Side-chain swaps in an antibody Fv modelled against Doc toxin

The target is Doc, the death on curing toxin, from Actinomycetes, and the sequence used may represent a single domain. The site combines an aromatic helical surface with strand histidines and neighbouring loops.

Target sequence: MTYLIVLGGDAEDDIVGILEWSVNHFGSSVRDGYLALIEAVLARIADDPELPGSRDRDDLGLGLRTVHLRTGRDEVSPAVRRIANPRHFVVYRQVDEVIEVVRLLHDAMHIPARRILE

Starting Fv: VH: QVQLVQSGAEVKKPGASVKVSCKASGYTFGYYYINWVRQAPRQGLEWMGMIEAAYGNTRYAQKFKDRVTMTRDTSTSTVYMELSSLRSEDTAVYYCARANDYIGIEVGLDYWGQGTLVTVSS VL: DIVMTQTPLSLSVTPGQPASISCRSSESLLDEDDFSLLYWYLHKPGQPPQLLIYLVSKRASGVPDRFSGSGSGTDFTLKISRVEAEDVGVYYCMQQLQPPHTFGGGTKVEIK

Predicted structure:
Amino acid sequence: MTYLIVLGGDAEDDIVGILEWSVNHFGSSVRDGYLALIEAVLARIADDPELPGSRDRDDLGLGLRTVHLRTGRDEVSPAVRRIANPRHFVVYRQVDEVIEVVRLLHDAMHIPARRILE
Amino acid sequence: QVQLVQSGAEVKKPGASVKVSCKASGYTFGYYYINWVRQAPRQGLEWMGMIEAAYGNTRYAQKFKDRVTMTRDTSTSTVYMELSSLRSEDTAVYYCARANDYIGIEVGLDYWGQGTLVTVSS
Amino acid sequence: DIVMTQTPLSLSVTPGQPASISCRSSESLLDEDDFSLLYWYLHKPGQPPQLLIYLVSKRASGVPDRFSGSGSGTDFTLKISRVEAEDVGVYYCMQQLQPPHTFGGGTKVEIK
């Protein structure tokens, strides 16, 4: 069963920021590669919210899970620029048959759980 | 404004140790590596090693591996490079520099500290 | 260790004239994603080094378009189309493919 993915407003802002940074420093090929990677990981979450490499993160907020973008590197079309060492993870939660993407956070970020759910 | 501000010049005797600080500001400290590069008098640039600001993972040039220690304090956004068993050939200007790889693609050492002169003399 | 060899060791250039600096690596600098991890730095008198060119050919922020980089694999070139007085200093290439990251020996650029 494939779940419906819904991007929260903060997750949309995170994605826009990452993609703008990418195009400004490396150009559209890299931005498109990072976007394709994000989309590949979101598609995997939609297919199985407990995919290999994902983790329960109830410590960040009840029902939250994370998965790192690195887990989708081999799922991206070879026609698109490969991103070998992505630095972000997806924070998401399942509500019935909907997956809400809450944030895309840098893997070095330390954020209190309450601030993620606000 | 990204800024890296290093501690002041030091004079040491052979066999001593020196610890140079590098305080970062104007960016998210944990997202980047700090590299240490030195330049001895009338010589080129020499890479010493790097430290991941977030988790403290280090990588040292083999030449320095037994004598160098890099640490950081995330609460003050400061990295430290300590070089022990100093020799006269360790007289150099020591630079910290930020490695920019925010999305995992290296932009290079985009911001540098002002440099710290370490003089080793008997 | 990857050895980086720069030529010439120094250049004396009339203002407004072009300059060209060569950098050769002992091994290919291509990474697993086909980026050549080759960088150019300028060390001006009285200043810390500054990033000039990254990934062979991309200009760092604020670097004028008279600077251009090219090359692939083991052979790389930095060109200055019209040398200006503020371009004086020592130019270094650097590889970041594998530790230890290594610099070329430097090329000093002076104005005649």

Numbering is sequential along each chain, and residues labelled heavy-chain or light-chain belong to the antibody. All structures and binding outcomes are computed, not measured. Each round modifies the parent sequence, meaning the best design so far, and its swaps are carried forward only if they improve on it.

The first round makes heavy-chain I105L/V107M. Both original side chains rest on target Phe26, and Ile105 also meets target Val30. The variant's predicted engagement with the target fades. Its pose is uncertain, but since both replacements are hydrophobic, side-chain shape probably matters at one position or both.

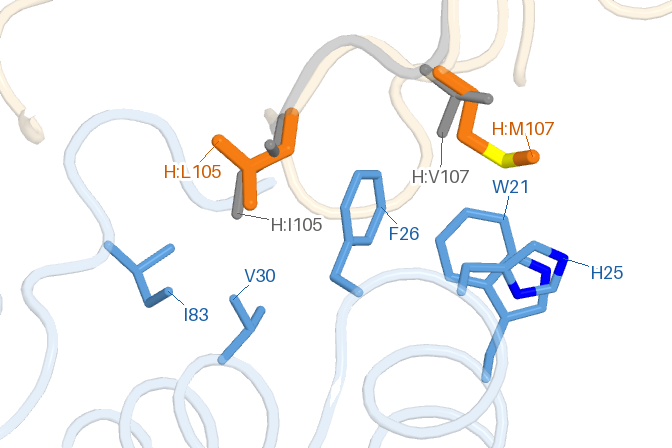
Heavy-chain I105L/V107M near target Phe26 and Val30, with old side chains gray, new ones orange and target residues blue. Dashes in these pictures mark polar contacts in a single prediction; a bond that most other predictions lack is treated as absent in the text.

Heavy-chain N100D/Y102F alters neighbours that lie against target Trp21. Tyr102 also contacts target His88 and His106, hydrogen bonding to the former and, through its backbone, to the latter. If tested, the variant should fall behind the parent sequence. No reliable model shows whether the added charge or the missing hydroxyl is responsible.

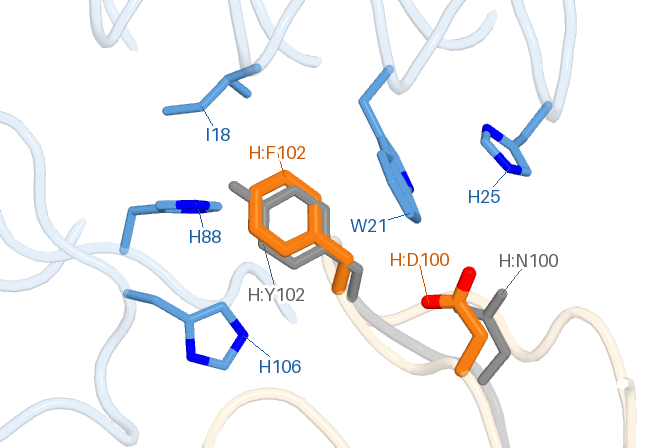
Heavy-chain N100D/Y102F with target Trp21, His88 and His106.

Light-chain E32A/Y54G replaces a glutamate touching target Ala84 and a framework tyrosine that meets target Phe26 and hydrogen bonds to the backbone of target His25. Affinity is estimated to be far lower than the parent's. The new contacts are unresolved, and although losing the aromatic ring is a plausible cost, either swap could contribute.

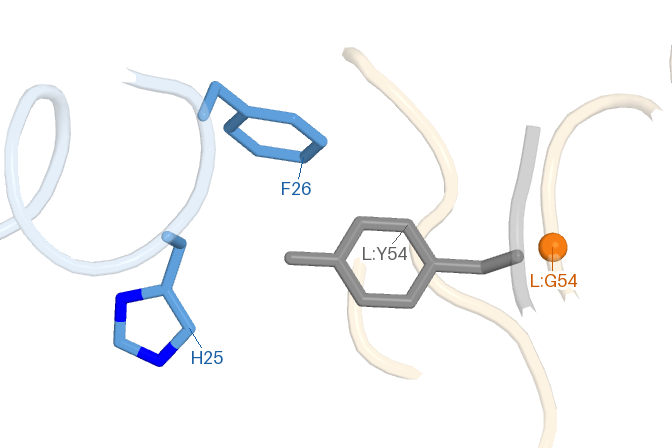
Light-chain Y54G beside target His25 and Phe26.

In heavy-chain N100Q/I103L, the outgoing asparagine touches target Trp21, while the isoleucine nestles among target Trp21, Ser22, Phe26 and Tyr34. The predicted effect is a looser hold. The variant cannot be placed reliably, but a longer amide or a shifted branch point may fit this aromatic surface poorly.

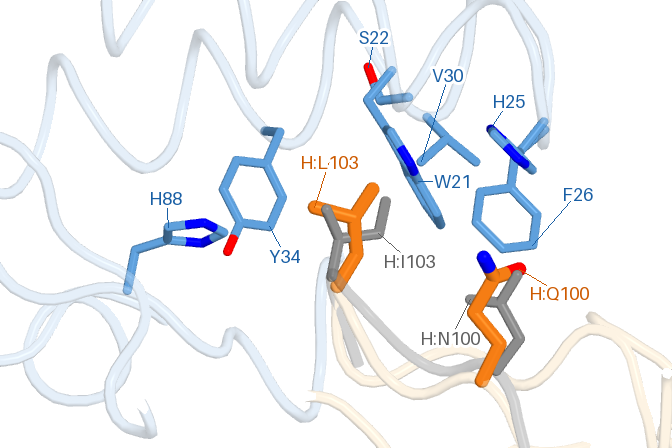
Heavy-chain N100Q/I103L among target Trp21, Ser22, Phe26 and Tyr34.

Heavy-chain A54W enlarges a residue that sits against target Ala108. This is expected to make for a worse binder. The geometry remains uncertain, though a space that suits a methyl group may well be too small for an indole.

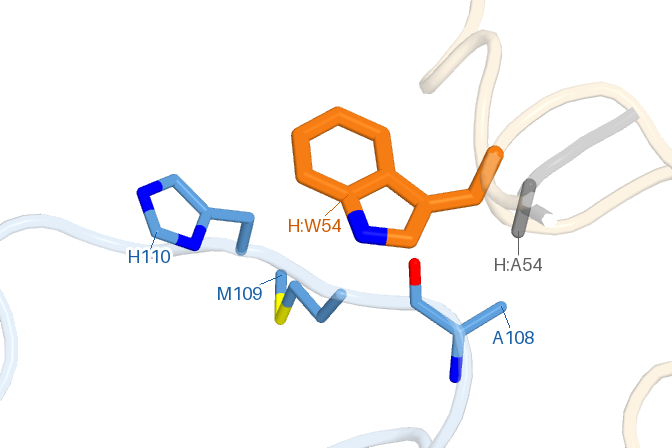
Heavy-chain A54W near target Ala108, Met109 and His110.

Light-chain D33A replaces an aspartate that forms a salt bridge with target Arg82, touches target Ala84 and hydrogen bonds to that residue's backbone. Engagement is predicted to weaken. No dependable pose emerges, but alanine's side chain can make neither polar interaction, suggesting that at least one is useful.

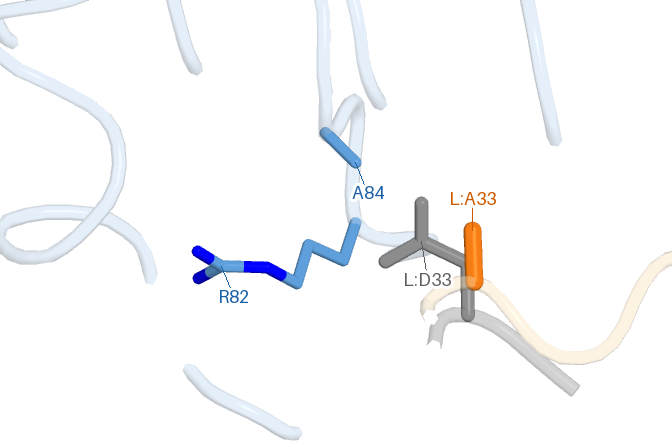
Light-chain D33A beside target Arg82 and Ala84.

Heavy-chain Y102F/I103G changes both the tyrosine against target Trp21, His88 and His106 and the isoleucine on the target's aromatic helical surface. The variant is expected to come out far behind the parent sequence. Its contacts are unclear, but glycine probably leaves a hydrophobic gap and makes the loop more flexible, perhaps compounded by the lost hydroxyl.

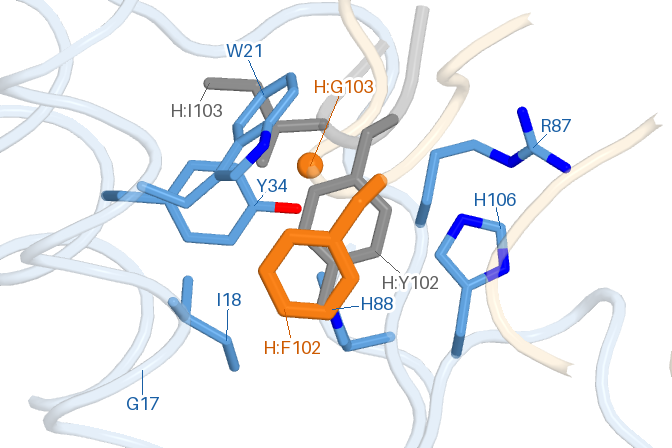
Heavy-chain Y102F/I103G with target Trp21, Tyr34, His88 and His106.

Light-chain Y54F/L55I alters residues lying against target Phe26, including the tyrosine bonded to the target His25 backbone. Estimated affinity stays close to that of the parent sequence, which is retained. Phe54 loses the hydrogen bond but contacts both target residues, while Ile55 only grazes Phe26. Read alongside the variant containing Y54G, this suggests that the ring matters more than its hydroxyl.

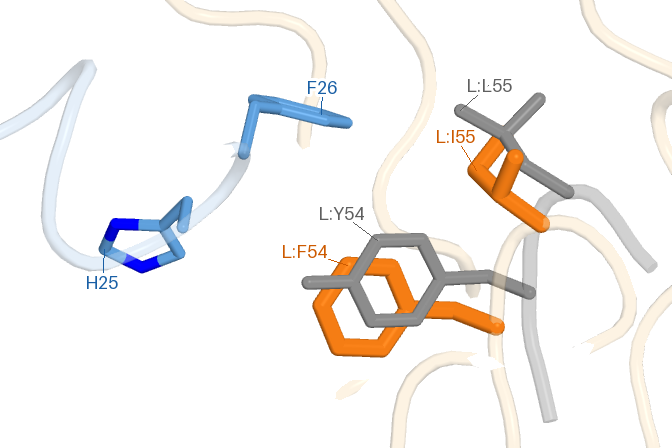
Light-chain Y54F/L55I beside target His25 and Phe26.

Light-chain D33N revisits the aspartate paired with target Arg82 and the Ala84 backbone. The modelled hold is tighter, and the variant becomes the parent sequence. Asn33 gives up the salt bridge, keeps the Ala84 hydrogen bond and adds a backbone hydrogen bond to target Arg81. Since alanine fares worse and asparagine better, this target loop seems to reward hydrogen bonding more than negative charge.

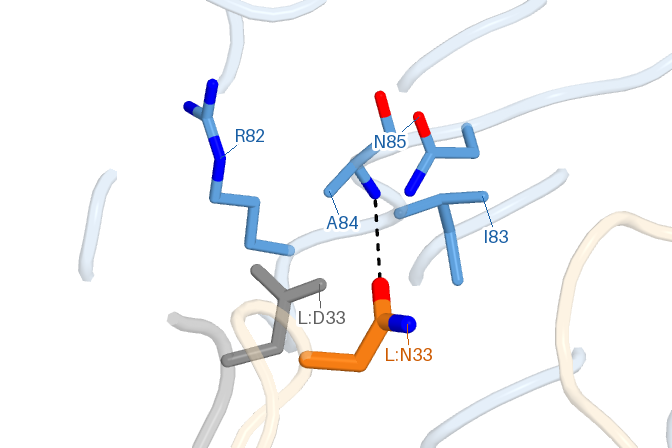
Light-chain D33N along target Arg82, Ile83, Ala84 and Asn85.

Heavy-chain Y102Q/I103V replaces the tyrosine spanning target Trp21, His88 and His106 and the isoleucine touching target Trp21, Ser22, Phe26 and Tyr34. The result is a predicted worse binder. Gln102 retains only Trp21, losing the backbone hydrogen bond to His106, and Val103 no longer reaches Ser22. Heavy-chain Val107 gains contact with target His25, apparently too little to offset the thinner packing.

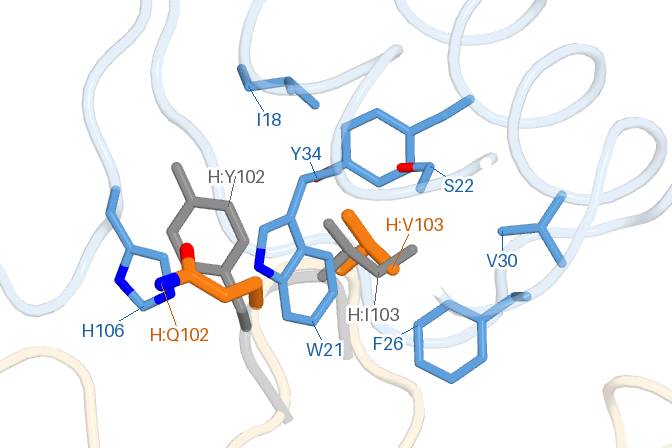
Heavy-chain Y102Q/I103V with target Trp21, Ser22, Phe26, Tyr34 and His106.

The next round combines heavy-chain Y102L with light-chain E32F. The tyrosine meets target Trp21, His88 and His106, while the glutamate touches target Ala84 and, in this parent, hydrogen bonds to target Asn85. Predicted engagement falls sharply. Without a trustworthy pose, the loss of an aromatic ring at one position cannot be separated from the loss of a polar group at the other.

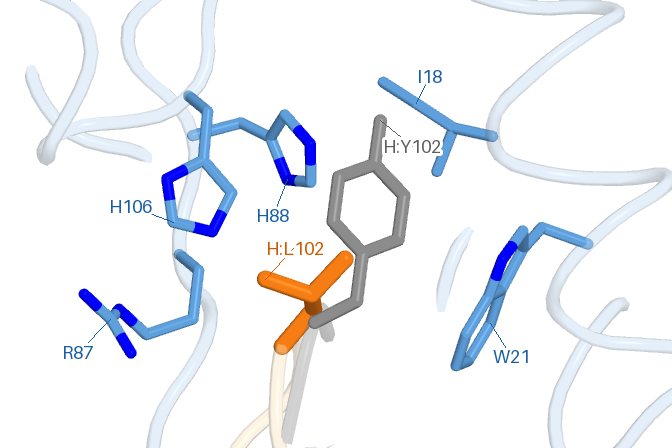
Heavy-chain Y102L, laid onto the earlier design's pose, near target Trp21, His88 and His106.

Heavy-chain G30L/Y31T replaces a glycine that just brushes target Ala108 and a tyrosine resting on target His106 and Met109. If tested, the variant should come out ahead of the parent sequence, and both swaps are carried forward. Leu30 reaches Met109, while Thr31 keeps the tyrosine's partners. Added hydrophobic contact with the methionine may explain the gain, although neither swap is examined alone.

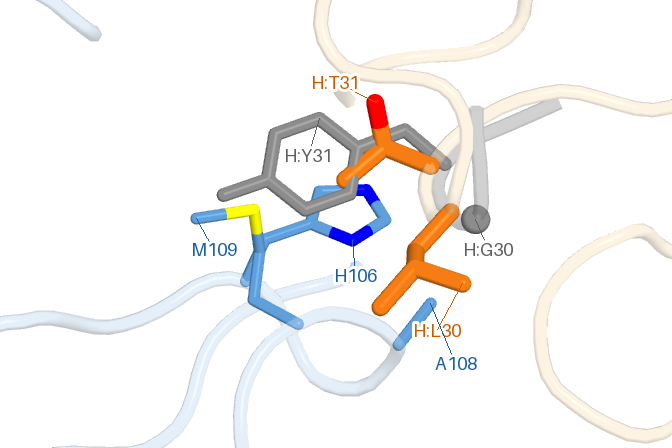
Heavy-chain G30L/Y31T near target His106, Ala108 and Met109.

Heavy-chain E106K is then paired with light-chain K58L. The glutamate has no consistent target partner, whereas the lysine lies against target Phe26 and hydrogen bonds to its backbone. Affinity is estimated to be higher, and both swaps enter the parent sequence. Light-chain Leu58 contacts Phe26 without the hydrogen bond, and heavy-chain Lys106 only skims that residue. Leucine may suit the aromatic surroundings better, but the contacts do not clearly explain the gain.

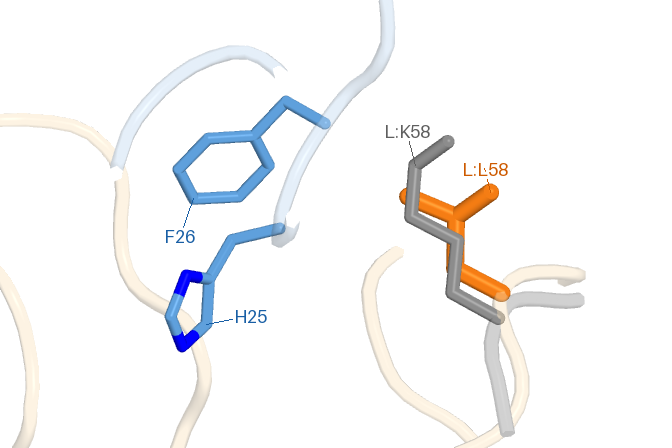
Light-chain K58L beside target His25 and Phe26.

Heavy-chain T31P/E52Q changes the threonine on target His106 and Met109 and a glutamate in marginal contact with target Arg87. The computed hold is neither tighter nor looser, so the parent sequence stands. Pro31 keeps only His106, and Gln52 has no steady partner. Heavy-chain Tyr55 also loses its packing against target Ala108 and His110, as does heavy-chain Tyr102 against target His88. Why these losses cost so little is unclear.

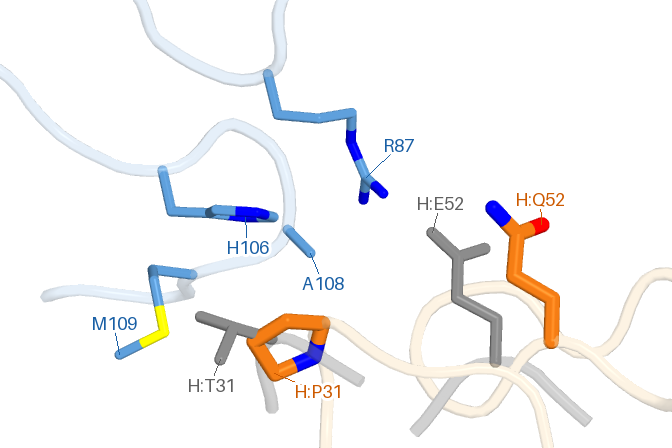
Heavy-chain T31P/E52Q with target Arg87, His106, Ala108 and Met109.

The best design overall carries heavy-chain G30L/Y31T/E106K and light-chain D33N/K58L. Its interface is confidently modelled, and it is predicted to bind far better than the starting Fv.

Final Fv: VH: QVQLVQSGAEVKKPGASVKVSCKASGYTFLTYYINWVRQAPRQGLEWMGMIEAAYGNTRYAQKFKDRVTMTRDTSTSTVYMELSSLRSEDTAVYYCARANDYIGIKVGLDYWGQGTLVTVSS VL: DIVMTQTPLSLSVTPGQPASISCRSSESLLDENDFSLLYWYLHKPGQPPQLLIYLVSLRASGVPDRFSGSGSGTDFTLKISRVEAEDVGVYYCMQQLQPPHTFGGGTKVEIK

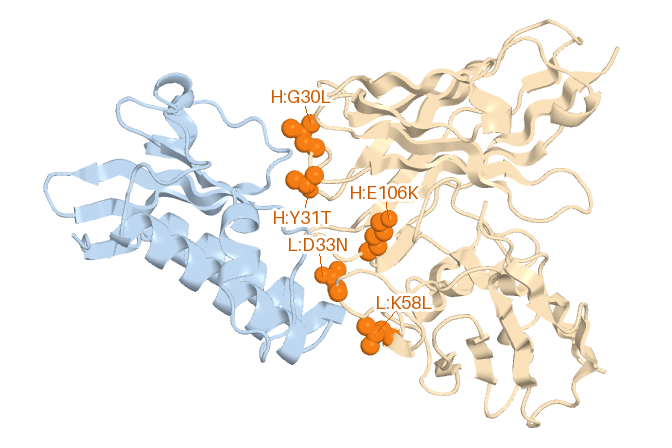
The whole final complex, with the target pale blue, the binder pale orange and side chains that differ from the start as orange spheres.

The predictions favor close hydrophobic packing around target Trp21 and Phe26. Heavy-chain Tyr102 links Trp21 to the target histidines, supported by the amide of Asn100 and the beta-branched Ile103, Ile105 and Val107 of the same chain. An aromatic ring at light-chain position 54 and aliphatic residues at 55 and 58 complete the cover of Phe26.

Along the target loops, the models favor a neutral hydrogen-bonding amide at light-chain position 33, a small residue at heavy-chain position 54, and the heavy-chain pairing of Leu30 and Thr31, although in the final model it is heavy-chain Thr28 and Thr31 that contact target Met109. Heavy-chain Asp101 keeps a salt bridge with target Arg87, and heavy-chain Tyr55 a hydrogen bond to the target Asp107 backbone, but neither is varied. The predictions argue against bulk at heavy-chain position 54 and alanine at light-chain position 33. On the evidence of paired swaps, they also discourage removing the ring at light-chain position 54 and shrinking or reshaping the heavy-chain hydrophobic cluster, even conservatively.